The target is a DUF2087 domain-containing protein from Spirochaetota.

Target sequence: MTFMENVENLKTIVNSDGIIIRWPKKKEEKRAVLEYLITKFEKGCKYSELEVNLIIKKWHSFGDHSLLRRELYDAFLMDRSPDCSEYWVHETE

Starting minibinder sequence: SILFLRILVAYYRAAVDDLRRGGDKEGYRESVEEAYRDLERRVAAAGGRLSEEARRKIEEANRLYRELVRLLQ

Every structure and outcome here comes from computation rather than measurement.

## Variant 1: A10W/Y11E

Evaluate A10W/Y11E against the starting design: is it predicted to be a better binder, a worse one, or equivalent?

Prediction: A far worse binder. In the starting design, binder Ala10 rests on target Lys58, and binder Tyr11 lies across target Leu54, Lys57 and Lys58. With both first-helix residues swapped, the binder has no reliable placement. Added bulk or the lost aromatic ring could be responsible. The starting design remains the incumbent.

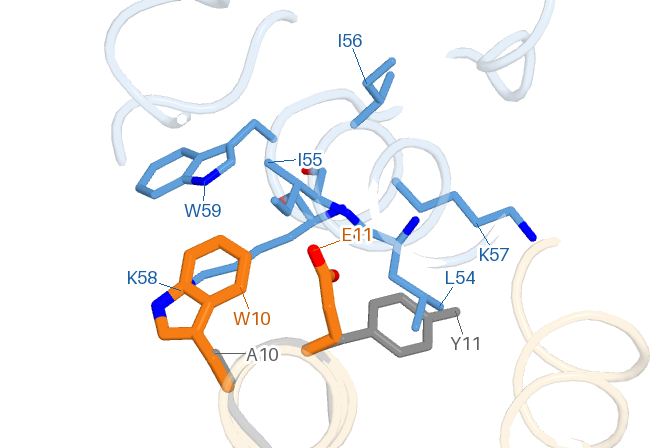
A10W/Y11E laid onto the earlier pose near target Leu54, Lys57 and Lys58, with old side chains gray, new ones orange and target residues blue. Only one of the repeated predictions is pictured each time, with dashes for its possible hydrogen bonds; the discussion ignores those that don't recur across predictions.

## Variant 2: D18S

Would D18S tighten or loosen the modelled grip on the target?

Prediction: Tighten it. Neither aspartate nor serine at this position in the binder's first helix makes steady contact with the target, so the contacts do not explain the gain. D18S is carried forward in the new incumbent.

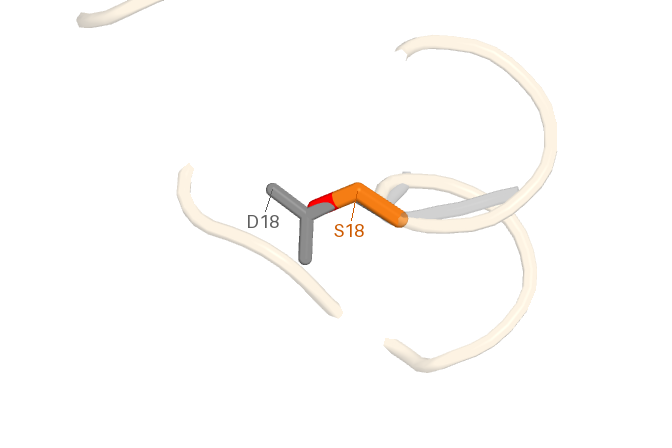
D18S on the binder, with no target residue near enough to draw.

## Variant 3: F4H/D38W

Is the F4H/D38W variant expected to gain or lose affinity for the target?

Prediction: Likely to lose a great deal. Binder Phe4, in the first helix, sits against target Glu51, while binder Asp38, in the second, touches target Leu50. The variant cannot be docked with confidence. A more polar ring at position 4 or a bulky one at 38 may upset the packing, and neither swap is kept.

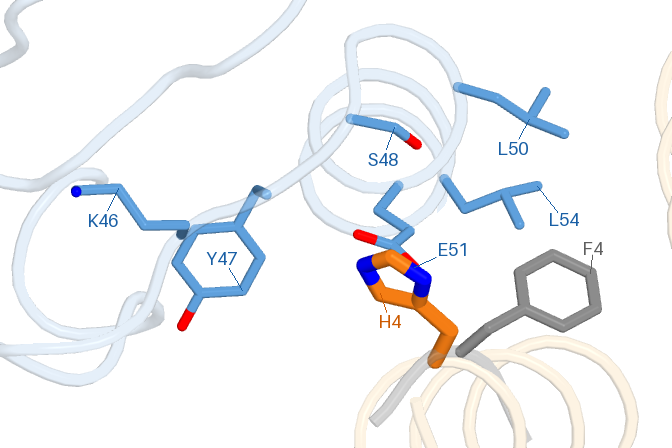
F4H laid onto the earlier pose near target Tyr47, Leu50, Glu51 and Leu54.

## Variant 4: Y11Q/E34L

Would trading the incumbent for the Y11Q/E34L variant improve our hit against the target?

Prediction: No, a large setback. Binder Tyr11 gives up the ring that covers target Leu54, Lys57 and Lys58. Binder Glu34, in the second helix, touches target Leu50 and forms a salt bridge with Lys57, which uncharged leucine cannot do. No dependable pose emerges, and either loss could contribute.

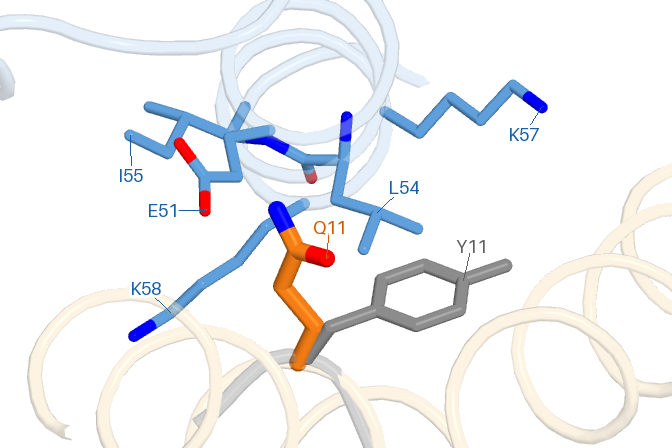
Y11Q overlaid on the earlier pose beside target Leu54, Lys57 and Lys58.

## Variant 5: I2M

Briefly: I2M and predicted binding?

Prediction: Essentially no effect. Binder Ile2, at the beginning of the first helix, has no lasting contact with the target, and neither does methionine. Exchanging hydrophobic side chains here seems to matter little, and the incumbent keeps Ile2.

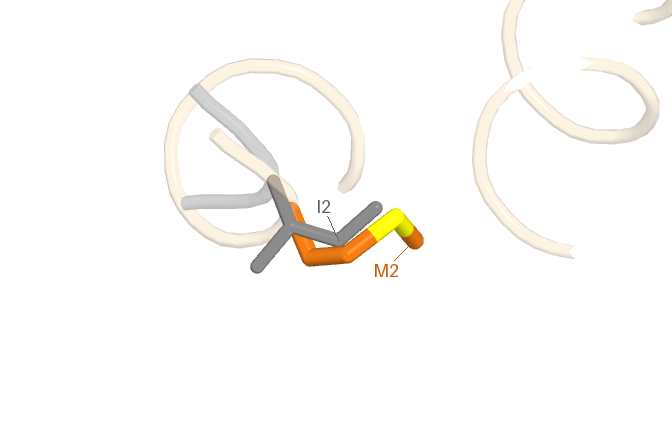
I2M on the binder, with no target residue within drawing range.

## Variant 6: A14Y

Evaluate A14Y: a better predicted binder, a worse one, or equivalent?

Prediction: A much worse binder. Ala14, in the binder's first helix, sets its methyl group against target Lys58. With tyrosine there, the arrangement of the complex becomes uncertain. The helices may approach too closely to admit a ring, and alanine stays.

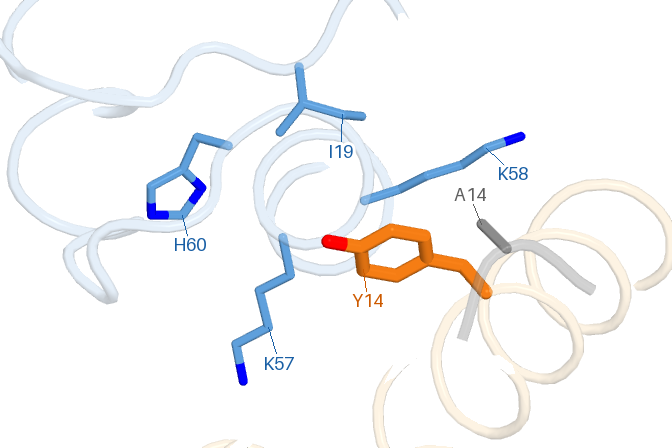
A14Y with target Ile19, Lys57, Lys58 and His60.

## Variant 7: A14V

Would A14V tighten or loosen the computed grip?

Prediction: Loosen it greatly. Valine is much smaller than tyrosine, yet putting it where binder Ala14 meets target Lys58 also leaves no trustworthy pose. Both results suggest a tight space. Valine's branching also suits a helix less well than alanine's single methyl does.

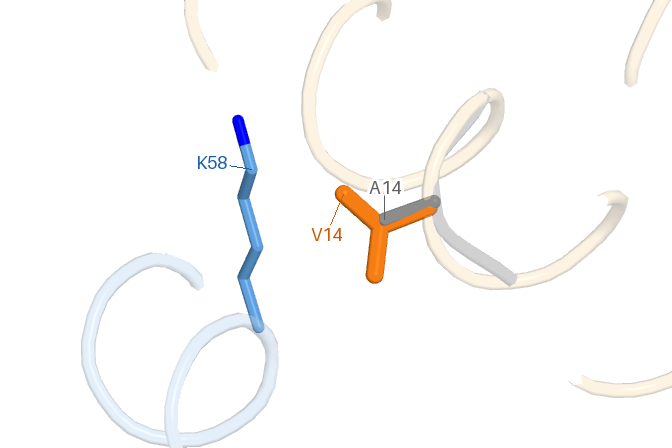
A14V laid onto the earlier pose next to target Lys58.

## Variant 8: S31F

Should we expect the S31F variant to gain or lose affinity?

Prediction: Likely to lose heavily. Binder Ser31, in the second helix, touches target Lys57. Phenylalanine also reaches target Leu50, Asn53 and Leu54, and binder Gly27 gains a backbone hydrogen bond with target Lys57.

However, binder Tyr11 loses contact with target Lys58, and the salt bridge from binder Glu34 to target Lys57 breaks. The ring may win its contacts by disturbing its neighbors' fit. Ser31 stays.

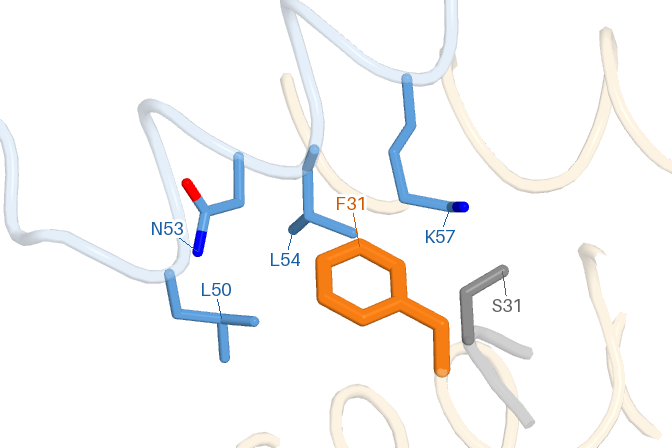
S31F with target Leu50, Asn53, Leu54 and Lys57.

## Variant 9: Y11W

Would replacing the incumbent with the Y11W variant improve our hit?

Prediction: No, a major setback. Tryptophan keeps binder position 11 aromatic, but tyrosine's packing across target Leu54, Lys57 and Lys58 gives way to an uncertain pose. Aromatic character alone seems insufficient, so tyrosine's shape or its hydroxyl may matter.

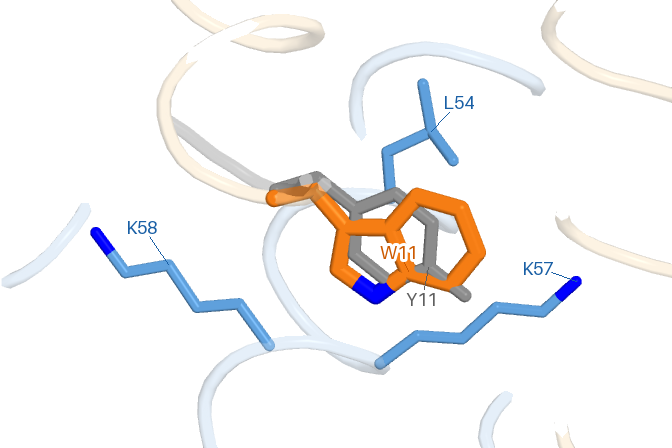
Y11W with target Leu54, Lys57 and Lys58.

## Variant 10: F4D/I7W

Briefly: F4D/I7W and modelled binding?

Prediction: Impairs it severely. Binder Ile7, in the first helix, nestles among target Tyr47, Glu51, Leu54 and Ile55, where tryptophan may not fit. Replacing binder Phe4 with aspartate would also put a negative charge beside target Glu51. The variant has no convincing placement, and the two effects cannot be separated.

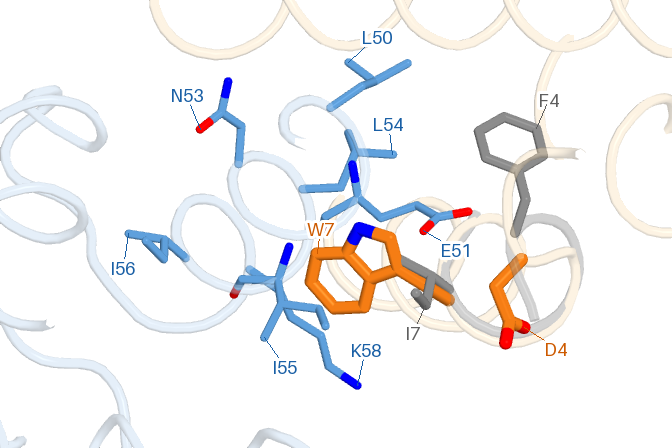
F4D/I7W overlaid on the earlier pose near target Leu50, Glu51, Leu54 and Ile55.

## Variant 11: F4D/E34A

Evaluate F4D/E34A: is the modelled binder better, worse, or equivalent?

Prediction: Far worse. Binder Phe4 again becomes an acid next to target Glu51, while binder Glu34 loses the charge that pairs with target Lys57. No reliable complex results. Repulsion would fit both F4D variants, but that swap is not tested alone in either.

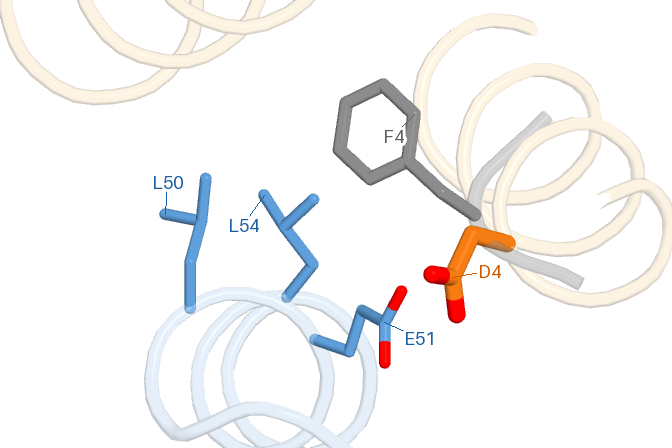
F4D laid onto the earlier pose beside target Leu50, Glu51 and Leu54.

## Variant 12: Y11I

Would Y11I tighten or loosen the predicted grip?

Prediction: Loosen it sharply. With isoleucine in place of Tyr11, the binder cannot be positioned with confidence. A short, branched hydrophobic side chain probably cannot span target Leu54 and the hydrocarbon stems of Lys57 and Lys58 as the flat ring does. The incumbent still carries only D18S.

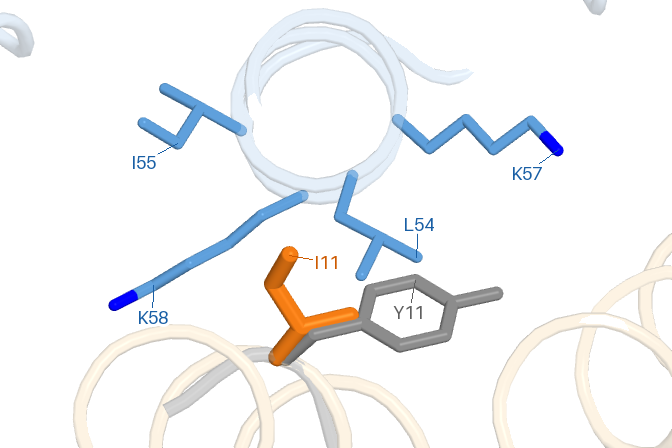
Y11I overlaid on the earlier pose near target Leu54, Ile55, Lys57 and Lys58.

## Variant 13: A10S/G27A

Is the A10S/G27A variant expected to gain or lose affinity?

Prediction: Likely to gain affinity. In the incumbent, binder Ala10 only grazes target Lys58, whereas serine forms a hydrogen bond with it while adding little bulk. At binder position 27, neither glycine nor alanine holds a steady target contact, though alanine may stabilize the second helix.

The gain comes despite the loss of the salt bridge between binder Glu34 and target Lys57. Neither swap can take sole credit, and both enter the new incumbent.

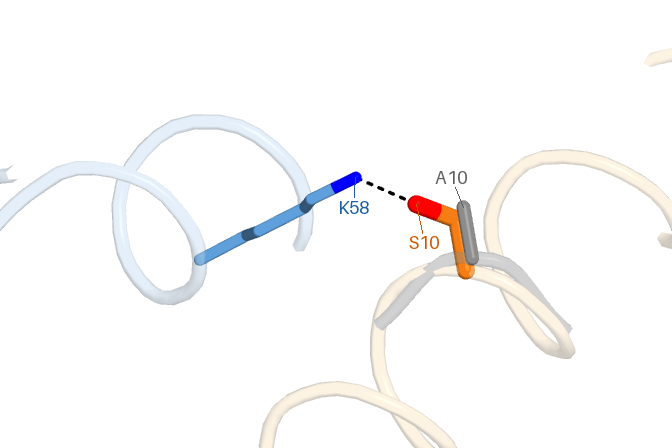
A10S with target Lys58.

## Variant 14: I7W/A14W

Would exchanging this incumbent for the I7W/A14W variant improve our hit?

Prediction: No, a severe setback. Binder Ile7 fits against target Tyr47, Glu51, Leu54 and Ile55, and binder Ala14 against target Lys58. With tryptophan at both, the docking is unresolved. Crowding would agree with earlier variants at these positions, though each swap's share is unknown.

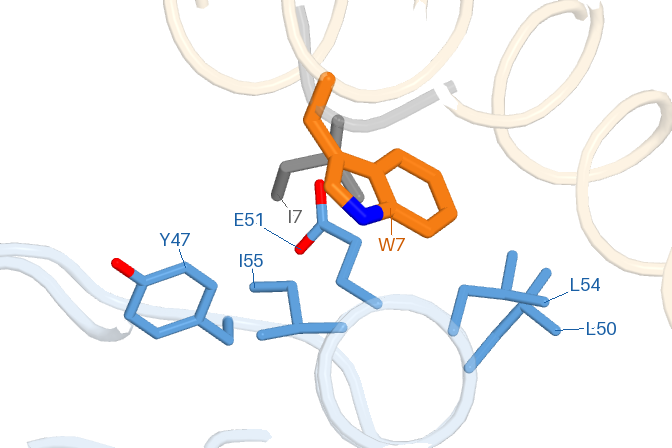
I7W with target Tyr47, Leu50, Glu51, Leu54 and Ile55.

## Variant 15: Y11S/A35M

Briefly: Y11S/A35M and computed binding?

Prediction: Impairs it greatly. Binder Tyr11 and Ala35 meet target Leu54 from different helices, and after the swaps no credible pose is found. Serine is probably too short to replace the ring, which also covers target Lys57 and Lys58, while methionine may overfill alanine's space.

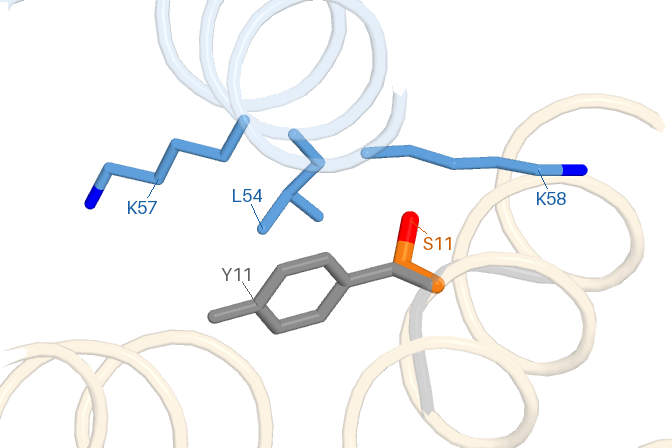
Y11S laid onto the earlier pose beside target Leu54, Lys57 and Lys58.

## Variant 16: F4W/Y11I

Evaluate F4W/Y11I: do we expect a better binder, a worse one, or an equivalent?

Prediction: A far worse binder. The swaps enlarge binder Phe4 beside target Glu51 and remove the binder's ring from target Leu54, Lys57 and Lys58, leaving the placement in doubt. Y11I is already very damaging alone, so we learn little about tryptophan at position 4.

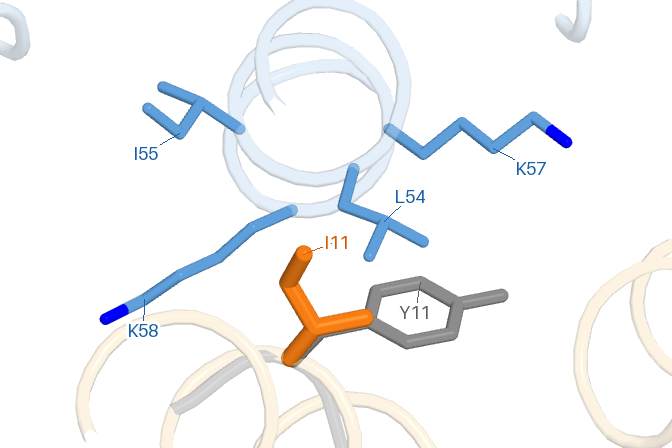
Y11I on the earlier pose, with target Leu54, Ile55, Lys57 and Lys58.

## Variant 17: I7L

Would I7L tighten or loosen the modelled grip?

Prediction: Tighten it. Binder Leu7 keeps isoleucine's contacts with target Glu51, Leu54 and Ile55 but lets go of Tyr47. Binder Leu3 now reaches target Glu51, and binder Phe4 gains both packing against target Leu50 and a backbone hydrogen bond with Glu51.

In the second helix, binder Glu34 and Ala35 lose touch with target Leu50 and Leu54 respectively, and binder Arg42 loses its salt bridge to target Glu51. Leucine matches isoleucine in size but branches farther from the backbone, which may seat the first helix better. I7L joins the incumbent.

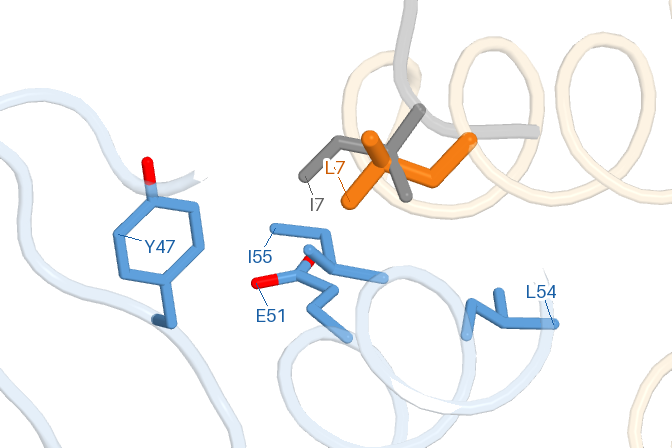
I7L with target Tyr47, Glu51, Leu54 and Ile55.

## Variant 18: F4L/A27L

Should we expect the F4L/A27L variant to gain or lose affinity?

Prediction: Likely to lose affinity. Binder Leu4 retains phenylalanine's contacts with target Leu50 and Glu51, including the backbone hydrogen bond, but misses Leu54. Binder Ala27 by now touches target Ser61, as does its replacement, while binder Ser31 loses its backbone hydrogen bond with target Lys57. Shorter reach at position 4 or extra bulk at 27 could explain the decline, and neither swap is kept.

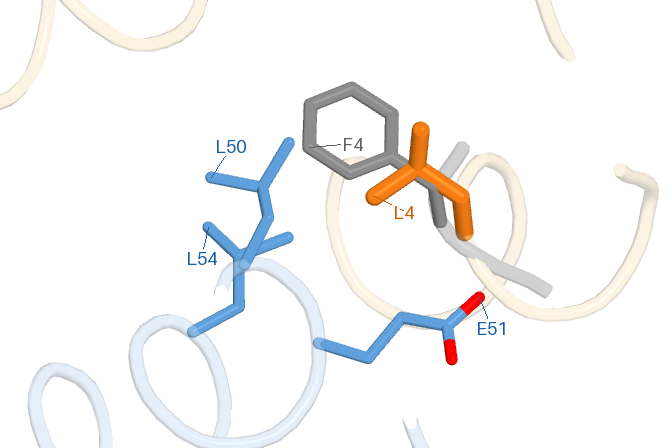
F4L with target Leu50, Glu51 and Leu54.

## Variant 19: Y28R

Would trading the incumbent for the Y28R variant improve our hit?

Prediction: No, it's a lateral change. Binder Tyr28, in the second helix, only brushes target Ser61, and arginine makes similarly faint contact with target Lys57 and His60. The backbone hydrogen bond between binder Ser31 and target Lys57 disappears, with little net effect. The incumbent stands.

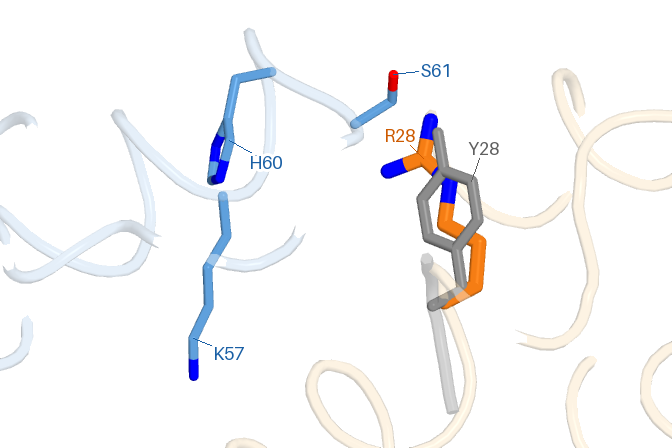
Y28R with target Lys57, His60 and Ser61.

## What does this target want from a binder?

The best design overall is variant 17, which carries I7L/A10S/D18S/G27A. It is predicted to bind far better than the starting design, and its interface is modelled with confidence.

Final sequence: SILFLRLLVSYYRAAVDSLRRGGDKEAYRESVEEAYRDLERRVAAAGGRLSEEARRKIEEANRLYRELVRLLQ

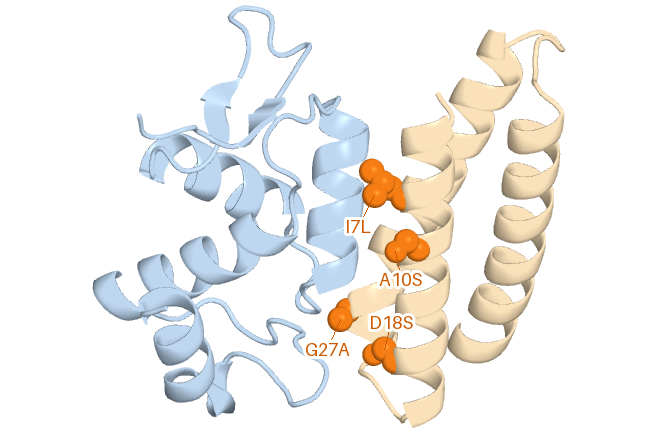
The whole final complex, with the target pale blue, the binder pale orange and the side chains that differ from the start as orange spheres.

The predictions favor a first binder helix fitted closely against the target helix running from Leu50 to Lys58. Binder Phe4 covers target Leu50, Glu51 and Leu54, and leucine is preferred over isoleucine at position 7, against target Glu51, Leu54 and Ile55. Position 11 favors tyrosine across target Leu54, Lys57 and Lys58, and position 14 favors a small alanine beside Lys58. Binder Leu3 and Leu8 extend this packing.

Polar contacts surround that core in the final model. Binder Ser1 and Ser10 hydrogen-bond to target Glu51 and Lys58 respectively, and binder Arg21 pairs with target Asp17. Target Lys57 has a backbone hydrogen bond with binder Ser31 and, once again, a salt bridge with binder Glu34. The binder's Ser10 and Ala27 are favored as a pair, and Ser18 helps for reasons the contacts do not show.

The predictions argue against enlarging binder Ala14, replacing Tyr11 even with tryptophan or isoleucine, and putting phenylalanine at position 31. Tryptophan at 7 and aspartate at 4 also look unfavorable, though only paired swaps test them. Overall, the computed results favor keeping the aromatic residues at the core and making modest changes of shape and polarity around them.